Researcher: The site we are designing against is awkward chemically. Acidic and basic side chains sit almost shoulder to shoulder, with only small nonpolar patches between them, so a binder must pair each charge correctly and still bury something greasy. The target is a (S)-ureidoglycine aminohydrolase cupin domain-containing protein from Gammaproteobacteria, and the binder is a nanobody, numbered sequentially along its chain. Its three binding loops are CDR1, CDR2 and CDR3. Here are the two sequences.
Target: MPVTIDKVVAFSHHPLAPTASEPPPERRFEGTPKQGTANYFTDSTRQLDAGFWESEPGKWHAVSERNEFCYILEGHVRIADEQGNSKDFRKGDAFMIPYGFKGTWQILEFTKKYYVIFVPESR
Starting binder: QVQLVESGGGLVQPGGSLRLSCAASRSFTSTLRLGWYRQAPGKERESVASHISEDRTIYADSVKGRFTISRDNAKNTVYLQMNSLKPEDTAVYYCTTYDRVTDYRSWGQGTQVTVSS

Co-folded model of the target and the binder:
């Protein structure tokens, strides 16, 4: 059976209420940002997820166990490694957080992004 | 977030069987991967079995055909059936959940399995 248009997922056409979360206390450096995630697509192998994320300002430690594509819809993100070297991303910027990255996420203004996440089965 | 408690470990002779259980403090969401890791003395913690979805599981080569992971959603419990046990299987076994979307991993405290001749 062919995969037809009804399987094409449009994030903006079928809005999901975000699921609330926050960084766990042991990872927080600044604030207790309220975060929201709306996961719009999961492939049949549960290796690929795509959706929407938002967060209030804050800073937390991250150890990535996945590959993540991010596209910033609004706001200001600073990503820093353990040596303190950083990159800033704003509306229209895209980046990849590769598996194994250790460092910090800092949200400097309320931020919204699209994401695509890949977690291989072997991990 | 999710608290995990393992049980069912113990001392068993080579060739024997054990069934480990891992009770979770809340329901498993569809974004979770469930799994079992083990750590032998002086070795790094290693993956033993992963439950990716209802019809997809992954096993370490050393346990394929002998170990089976399963889950009971009504009881918020994941299991590891261990058959044909060998001394090399001696380790502390840890239940784990990994949330693909939040990137959070949770661990249980572990249960000791000892296979002695």
């Amino acid at each position: 059976m062919p995969v037809t248009i009804d399987k094409v997922v449009a994030f903006s056409h079928h809005p999901l209420a975000p699921t609330a979360s926050e960084p766990p206390p042991e990872r927080r450096f600044e604030g207790t940002p309220k975060q929201g995630t709306a996961n719009y697509f999961t492939d049949s192998t549960r290796q690929l997820d795509a959706g929407f994320w938002e967060s209030e300002p804050g800073k937390w430690h991250a150890v990535s166990e996945r590959n993540e594509f991010c596209y910033i819809l609004e706001g200001h993100v600073r990503i820093a490694d353990e040596q303190g070297n950083s990159k800033d991303f704003r509306k229209g910027d895209a980046f990849m957080i590769p598996y194994g990255f250790k460092g910090t996420w800092q949200i400097l203004e309320f931020t919204k992004k699209y994401y695509v996440i890949f977690v291989p089965e072997s991990r | 977030q999710v608290q995990l408690v393992e049980s069912g470990g113990g001392l068993v002779q080579p060739g024997g069987s054990l069934r480990l259980s891992c009770a979770a403090s809340r329901s498993f969401t569809s974004t979770l991967r469930l799994g079992w890791y083990r750590q032998a003395p002086g070795k790094e913690r290693e993956s033993v079995a992963s439950h990716i979805s209802e019809d997809r599981t992954i096993y370490a080569d050393s346990v394929k055909g002998r170990f089976t992971i399963s889950r009971d959603n009504a009881k918020n419990t994941v299991y590891l059936q261990m058959n044909s046990l060998k001394p090399e299987d001696t380790a502390v076994y840890y239940c784990t959940t990994y949330d693909r979307v939040t990137d959070y991993r949770s661990w249980g405290q572990g249960t000791q399995v000892t296979v002695s001749s």

Modeller: One caution covers everything below: the structures and the effects on binding are plausible estimates from a structure prediction model, and nothing here is measured. In the starting model, the binder's Arg100 pairs with the target's Asp49, its Arg105 with Glu65, its Asp103 with Arg66 and its Arg56 with Glu121. The binder's Arg33 hydrogen-bonds to the target's backbone.

Researcher: Take CDR3 first. Does Asp103→Leu + Arg105→Phe hurt the binder's binding?

Modeller: Yes, it is predicted to hurt binding badly, so the starting design stays the working design. Asp103 held the target's Arg66 in a salt bridge, and Arg105 held Glu65. Leu103 packs on Thr37, Tyr115 and Ile117 instead, and Phe105 on Val63, Glu65 and Val119. The whole pose shifts. Probably the new nonpolar contacts don't repay two lost charge pairs, though the step can't say which replacement costs more.

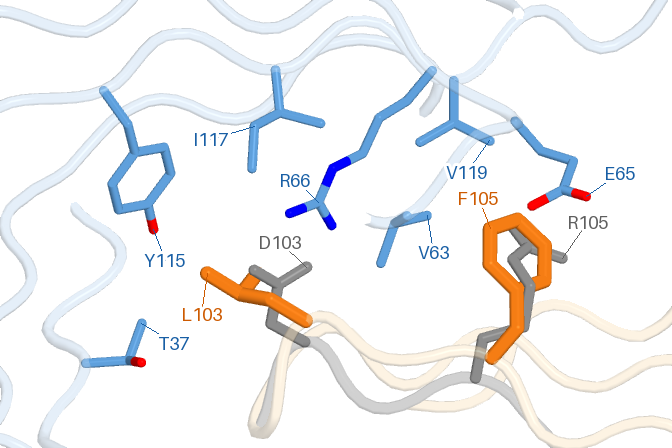
Asp103→Leu + Arg105→Phe, with the old side chains in gray, the new ones in orange and target residues including Glu65, Arg66 and Val119 in blue. Dashes in these pictures mark polar contacts in a single prediction; the text counts only contacts that most of the models share.

Researcher: Would you expect Thr31→Tyr in CDR1 + Glu54→Asp in CDR2 to destabilise the binder–target complex?

Modeller: No, the complex is likely stabilised, and both replacements enter the working design. Thr31 had no steady contact, while Tyr31 packs on the target's Asn39. Residue 54 touches nothing steadily before or after. The tyrosine's added surface is the likelier reason, but the two were not tested apart.

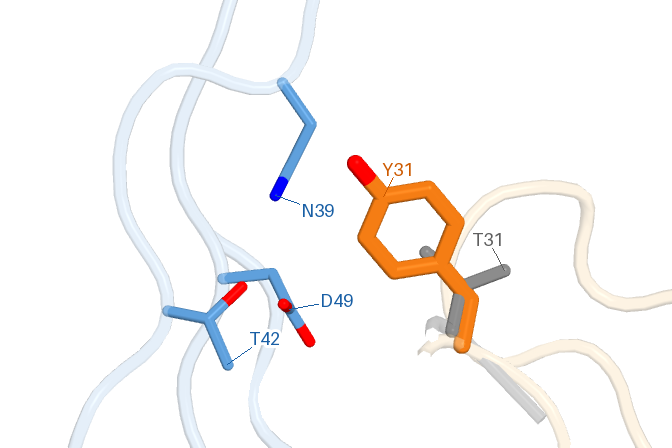
Thr31→Tyr beside the target's Asn39, Thr42 and Asp49.

Researcher: If the Ile58→Val variant in CDR2 were made, would it lose grip on the target?

Modeller: No, its grip is expected to stay the same, and the working design keeps Ile58. Either side chain packs on the target's Glu121. Both are small and nonpolar, so the swap changes little.

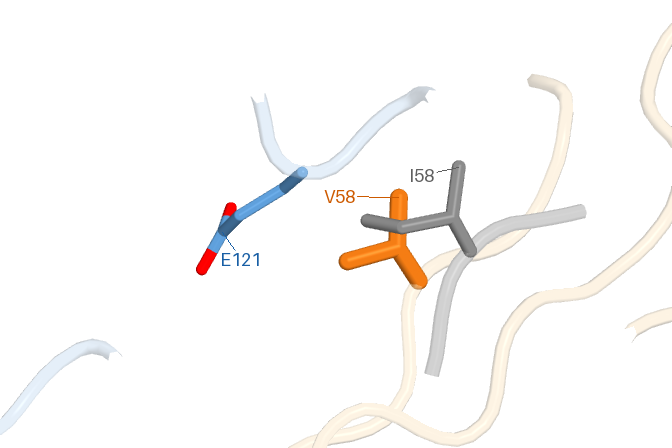
Ile58→Val beside the target's Glu121.

Researcher: Back to CDR1. Does Tyr31→Thr + Arg33→Tyr strengthen how the binder holds onto the target?

Modeller: No, binding is predicted to get weaker, so Tyr31 and Arg33 remain. Arg33 hydrogen-bonds to the backbone of the target's Arg46, Val119, Pro120 and Arg123. Tyr33 keeps only the Arg46 bond, plus packing on Arg46 and Val119. Thr31 still packs on Asn39. Tyrosine has fewer hydrogen-bonding groups than arginine, which may explain the loss, although residue 31 changed too.

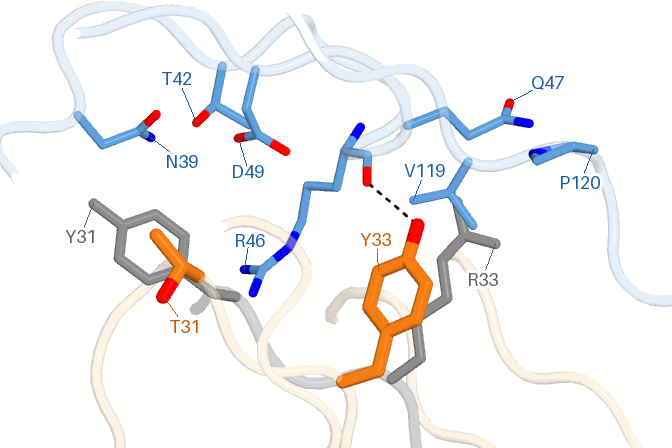
Tyr31→Thr + Arg33→Tyr near the target's Asn39, Arg46, Val119 and Pro120.

Researcher: Is Arg33→Asn + Asp103→Gln deleterious to binding of the target?

Modeller: Yes, deleterious by the model's estimate, and neither is kept. Asn33 makes no steady contact, so all of Arg33's backbone hydrogen bonds go. Gln103 still hydrogen-bonds to the target's Arg66 and to the backbone of Val63 and Glu65, but being uncharged it can't form Asp103's salt bridge. Either loss could matter; the step doesn't separate them.

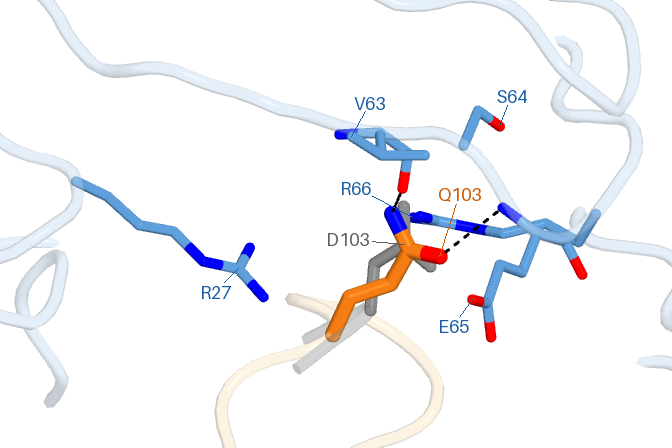
Asp103→Gln among the target's Arg27, Val63, Ser64, Glu65 and Arg66.

Researcher: Does Arg33→Ala + Ser50→Phe, the second of these in CDR2, hurt binding?

Modeller: Yes, a large loss is predicted, and the working design is unchanged. Ala33 reaches nothing steadily, having no polar group to replace the arginine's. Ser50 had only a marginal contact with the target's Arg123, and Phe50 finds no steady partner. The missing arginine is a reasonable suspect, but the phenylalanine's bulk can't be excluded.

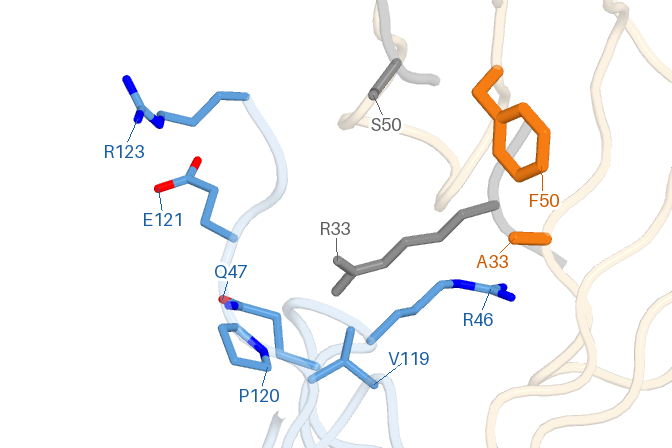
Arg33→Ala + Ser50→Phe near the target's Arg46, Val119, Pro120, Glu121 and Arg123.

Researcher: In CDR3, would you expect Arg100→Tyr + Thr102→Gln to destabilise the complex?

Modeller: Yes, the complex is likely destabilised, and severely, so both original residues stay. Arg100 forms a salt bridge with the target's Asp49, packs on Arg46 and Val119, and hydrogen-bonds to Arg46's backbone. Thr102 merely grazes Arg66. With the replacements, the model can't place either side chain with confidence, so there are no new contacts to interpret. Losing the positive charge opposite Asp49 is a likely contributor.

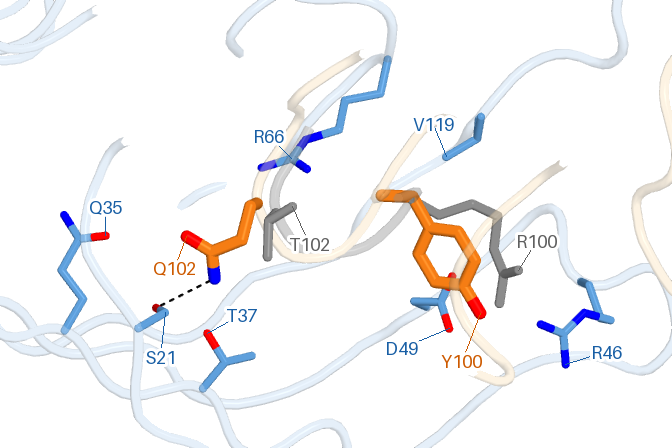
Arg100→Tyr + Thr102→Gln near the target's Arg46, Asp49, Arg66 and Val119.

Researcher: If the Tyr104→Leu + Arg105→Tyr variant were made, also in CDR3, would it lose grip on the target?

Modeller: Yes, its grip is predicted to loosen greatly, and the working design stands. Tyr104 packs on the target's Pro23 and Pro24; Leu104 keeps only Pro24. Arg105's salt bridge with Glu65 disappears, and Tyr105 hydrogen-bonds to Arg123 instead. The binder's Asp103 also ends up near Glu65, acid facing acid. The lost charge pair probably hurts, but the replacements share the blame.

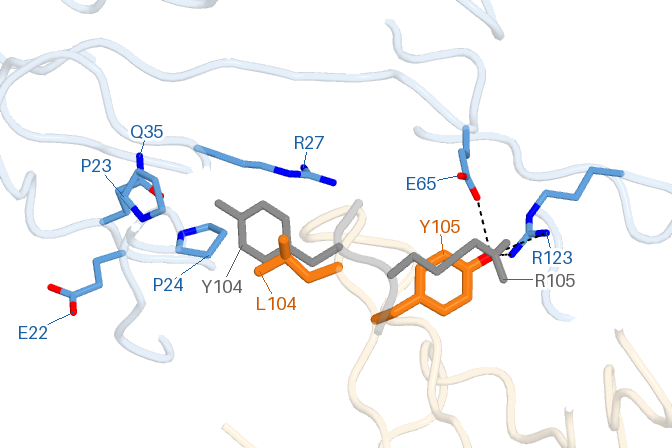
Tyr104→Leu + Arg105→Tyr near the target's Pro23, Pro24, Glu65 and Arg123.

Researcher: Does Tyr98→Phe, again in CDR3, strengthen how the binder holds on?

Modeller: No, binding is expected to stay roughly where it was, and Tyr98 is retained. Both rings pack on the target's Glu65 and Val119. The two differ only by a hydroxyl, which seems to add little here.

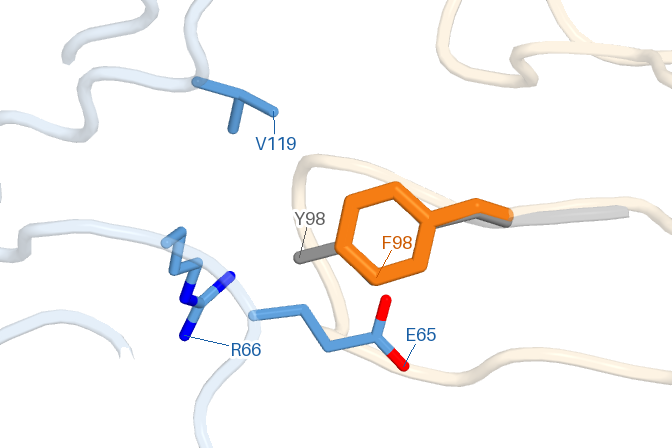
Tyr98→Phe beside the target's Glu65, Arg66 and Val119.

Researcher: Is Ser30→Ile in CDR1 + Thr57→Met in CDR2 deleterious?

Modeller: No; it is predicted to be advantageous, and both join the working design. Ser30 made a backbone hydrogen bond to the target's Arg46, whereas Ile30 packs its side chain on that residue. Met57, like Thr57, has no steady contact. Extra nonpolar surface over Arg46 may be what helps, though the pair was never split.

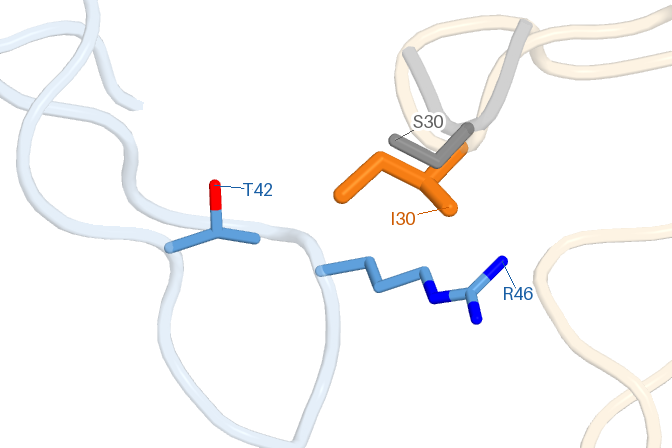
Ser30→Ile beside the target's Thr42 and Arg46.

Researcher: Does Ile58→His + Arg100→Lys hurt binding?

Modeller: No, binding is essentially unchanged in the prediction, and the working design keeps Ile58 and Arg100. Lys100 gives up the packing on the target's Arg46 and Val119 but retains the salt bridge with Asp49, presumably because it keeps the positive charge. His58 packs on Glu121 and Ser122. A small gain at one position could be hiding a small loss at the other.

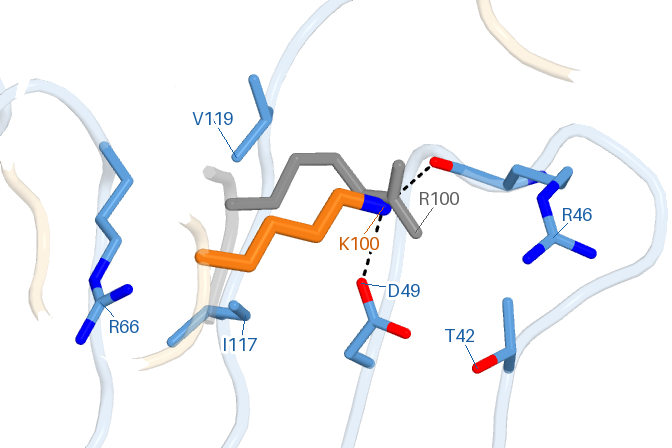
Arg100→Lys near the target's Arg46, Asp49, Arg66 and Val119.

Researcher: Would you expect Val101→Leu in CDR3 to destabilise the complex?

Modeller: No, the complex is likely stabilised, and Leu101 is carried forward. Val101 packs on the target's Thr37 and Asp49; Leu101 packs on Asn39 and Asp49. The backbone hydrogen bond to Arg66 survives. Leucine's slightly larger nonpolar side chain may fill the space better, but the contacts alone hardly account for the gain. This replacement was made alone, so the credit is its own.

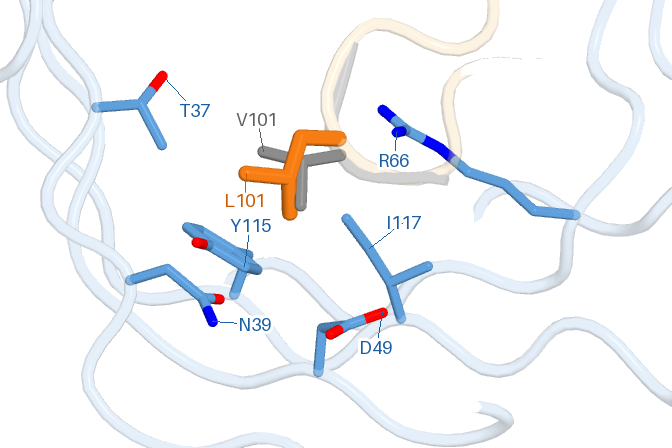
Val101→Leu near the target's Thr37, Asn39, Asp49 and Arg66.

Researcher: If the Tyr31→Trp + Ile58→Leu variant were made, would it lose grip?

Modeller: Yes, its grip is predicted to loosen, so neither is adopted. Tyr31 now both packs on and hydrogen-bonds to the target's Asn39; Trp31 only packs. Leu58 stays on Glu121 as Ile58 did. Nearby, the binder's Ile30 and Arg100 lose their packing on Arg46. The larger tryptophan may disturb that corner, though the leucine isn't formally cleared.

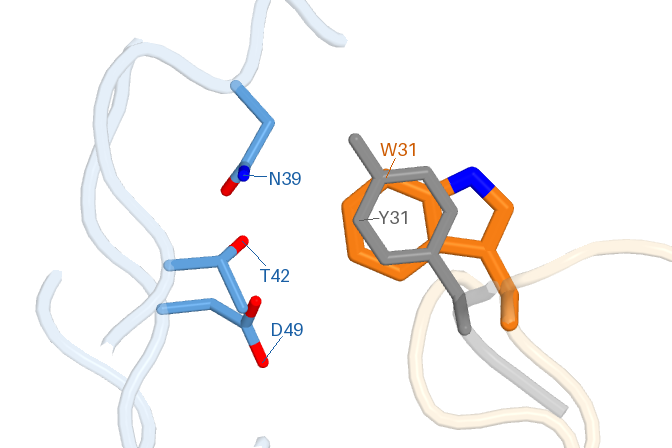
Tyr31→Trp near the target's Asn39, Thr42 and Asp49.

Researcher: Does Arg100→His strengthen how the binder holds onto the target?

Modeller: No, binding is predicted to get much weaker, and Arg100 stays. His100 hydrogen-bonds to the target's Asp49 and packs on Val119, but the salt bridge and the contacts with Arg46 are gone. Histidine is mostly uncharged at neutral pH, which fits the milder result when lysine sat here.

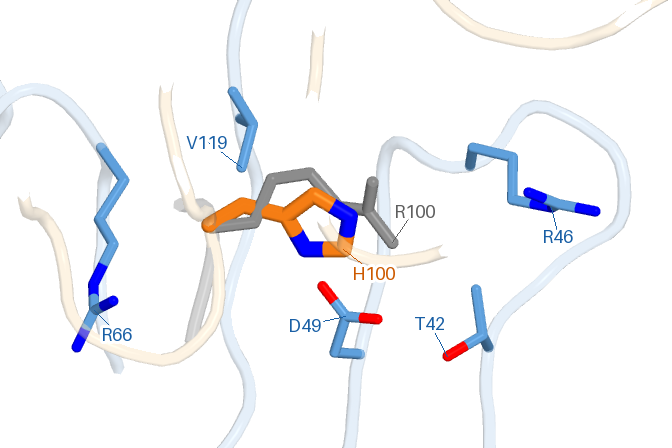
Arg100→His near the target's Arg46, Asp49, Arg66 and Val119.

Researcher: Is Leu101→Tyr deleterious to binding?

Modeller: Yes, strongly deleterious in the model, so Leu101 remains. Tyr101 packs on the target's Thr19 and Thr37 and hydrogen-bonds to both, reaching Thr37 through its backbone. Yet Asn39, Asp49 and the backbone hydrogen bond to Arg66 are lost. The aromatic ring is probably too bulky for leucine's place.

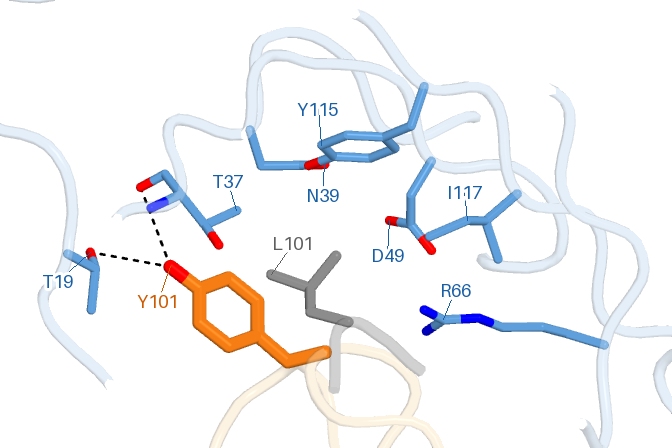
Leu101→Tyr near the target's Thr19, Thr37, Asn39, Asp49 and Arg66.

Researcher: Does Ile52→Tyr in CDR2 hurt binding?

Modeller: Yes, a large loss is predicted, and Ile52 is kept. Both residues pack on the target's Glu121, and the main recorded loss is the neighbouring Ser53's contact with Arg46. That seems too little to explain so big an effect; tyrosine's size may be a strain the contacts don't show.

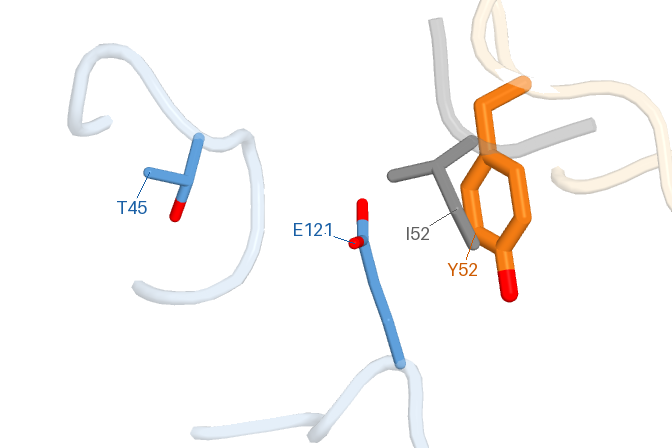
Ile52→Tyr near the target's Thr45 and Glu121.

Researcher: Would you expect Ile30→Gly + Asp103→Leu to destabilise the complex?

Modeller: Yes, the complex is likely destabilised, by a wide margin, and both residues are retained. Gly30 has no side chain to pack on the target's Arg46, though its backbone hydrogen-bonds there. Leu103 packs on Ser64, Glu65 and Arg66 but cannot replace Asp103's salt bridge with Arg66. An uncharged side chain beside that arginine is a plausible cause, with glycine's share unknown.

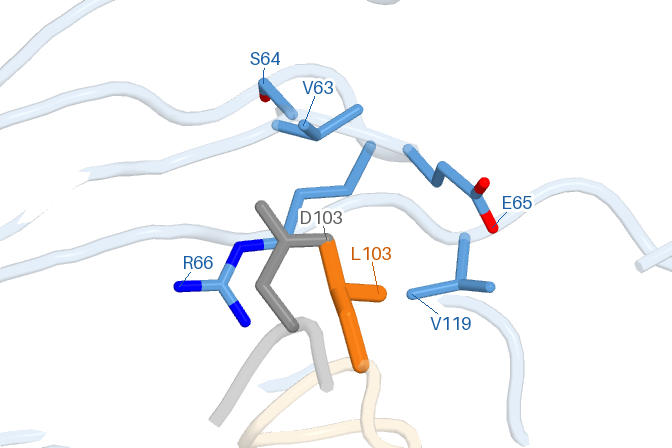
Asp103→Leu near the target's Ser64, Glu65, Arg66 and Val119.

Researcher: If the Ser53→Glu + Arg56→Thr variant were made in CDR2, would it lose grip?

Modeller: Yes, its grip is expected to loosen, and the working design is unchanged. Glu53 packs on the target's Arg46, as Ser53 did, without a salt bridge appearing. Thr56 still packs on Glu121 but, being uncharged, loses Arg56's salt bridge. That loss is the clearest difference, though not an isolated one.

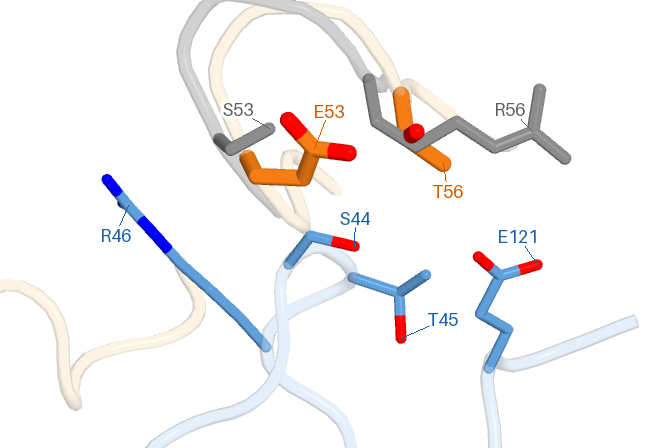
Ser53→Glu + Arg56→Thr near the target's Thr45, Arg46 and Glu121.

Researcher: Does Ile52→Leu + Leu101→Met strengthen how the binder holds on?

Modeller: No, binding is predicted to get weaker, so Ile52 and Leu101 stay. Leu52 still packs on the target's Glu121, and Met101 keeps leucine's contacts with Asn39, Asp49 and Arg66. The contacts therefore don't explain the drop, nor show which replacement causes it.

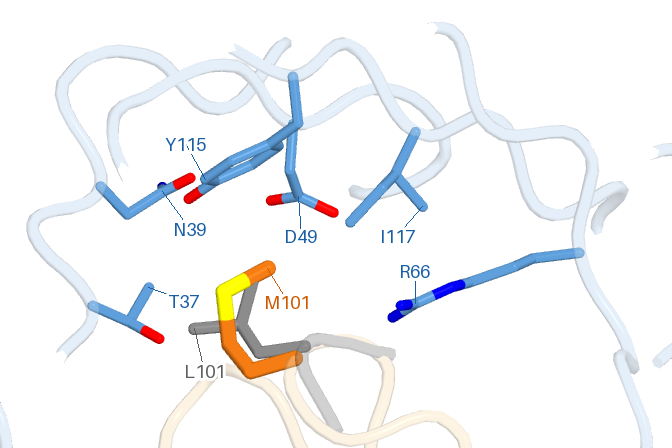
Leu101→Met near the target's Thr37, Asn39, Asp49 and Arg66.

Researcher: Which design is best overall, then?

Modeller: The working design as it now stands: the start plus Ser30→Ile, Thr31→Tyr, Glu54→Asp, Thr57→Met and Val101→Leu. It is predicted to bind far better than the start, with a confidently modelled interface.
Final binder: QVQLVESGGGLVQPGGSLRLSCAASRSFTIYLRLGWYRQAPGKERESVASHISDDRMIYADSVKGRFTISRDNAKNTVYLQMNSLKPEDTAVYYCTTYDRLTDYRSWGQGTQVTVSS

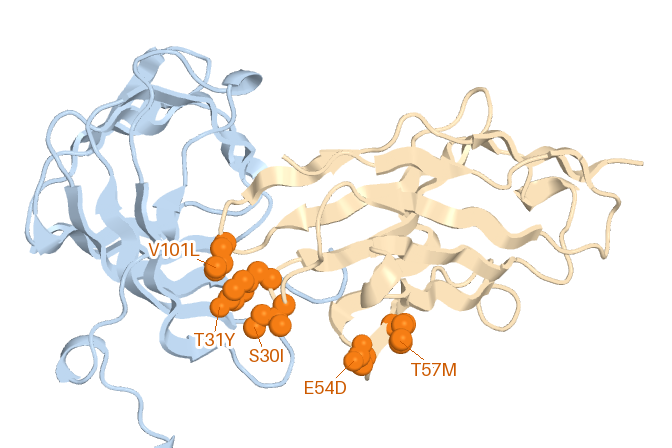
The whole final complex, target in pale blue and binder in pale orange, with the side chains that differ from the start as orange spheres.

Researcher: What does this target want from a binder?

Modeller: The predictions favor matched charges first. Position 100 wants a positive side chain facing the target's Asp49: arginine serves, lysine appears tolerable, and histidine alone is costly. Asp103 opposite Arg66, Arg105 opposite Glu65 and Arg56 opposite Glu121 also look worth keeping, although each was only replaced alongside something else. So was Arg33, whose side chain bonds to the target's backbone; tyrosine, asparagine and alanine there all came with weaker predicted binding.

Next comes nonpolar packing of the right size. Position 101 favors leucine over valine and rejects tyrosine. Position 52 favors isoleucine over tyrosine, while position 58 takes valine as readily as isoleucine. Position 98 needs its aromatic ring but apparently not the hydroxyl. In CDR1, Ile30 over Arg46 and Tyr31 against Asn39 arrived in steps that helped, each with a partner that touches nothing steadily, so their credit is likely but unproven.

What to avoid is trading a charge pair for grease, or forcing a bulky ring into positions 52 or 101. Whether any of these designs truly binds remains unknown.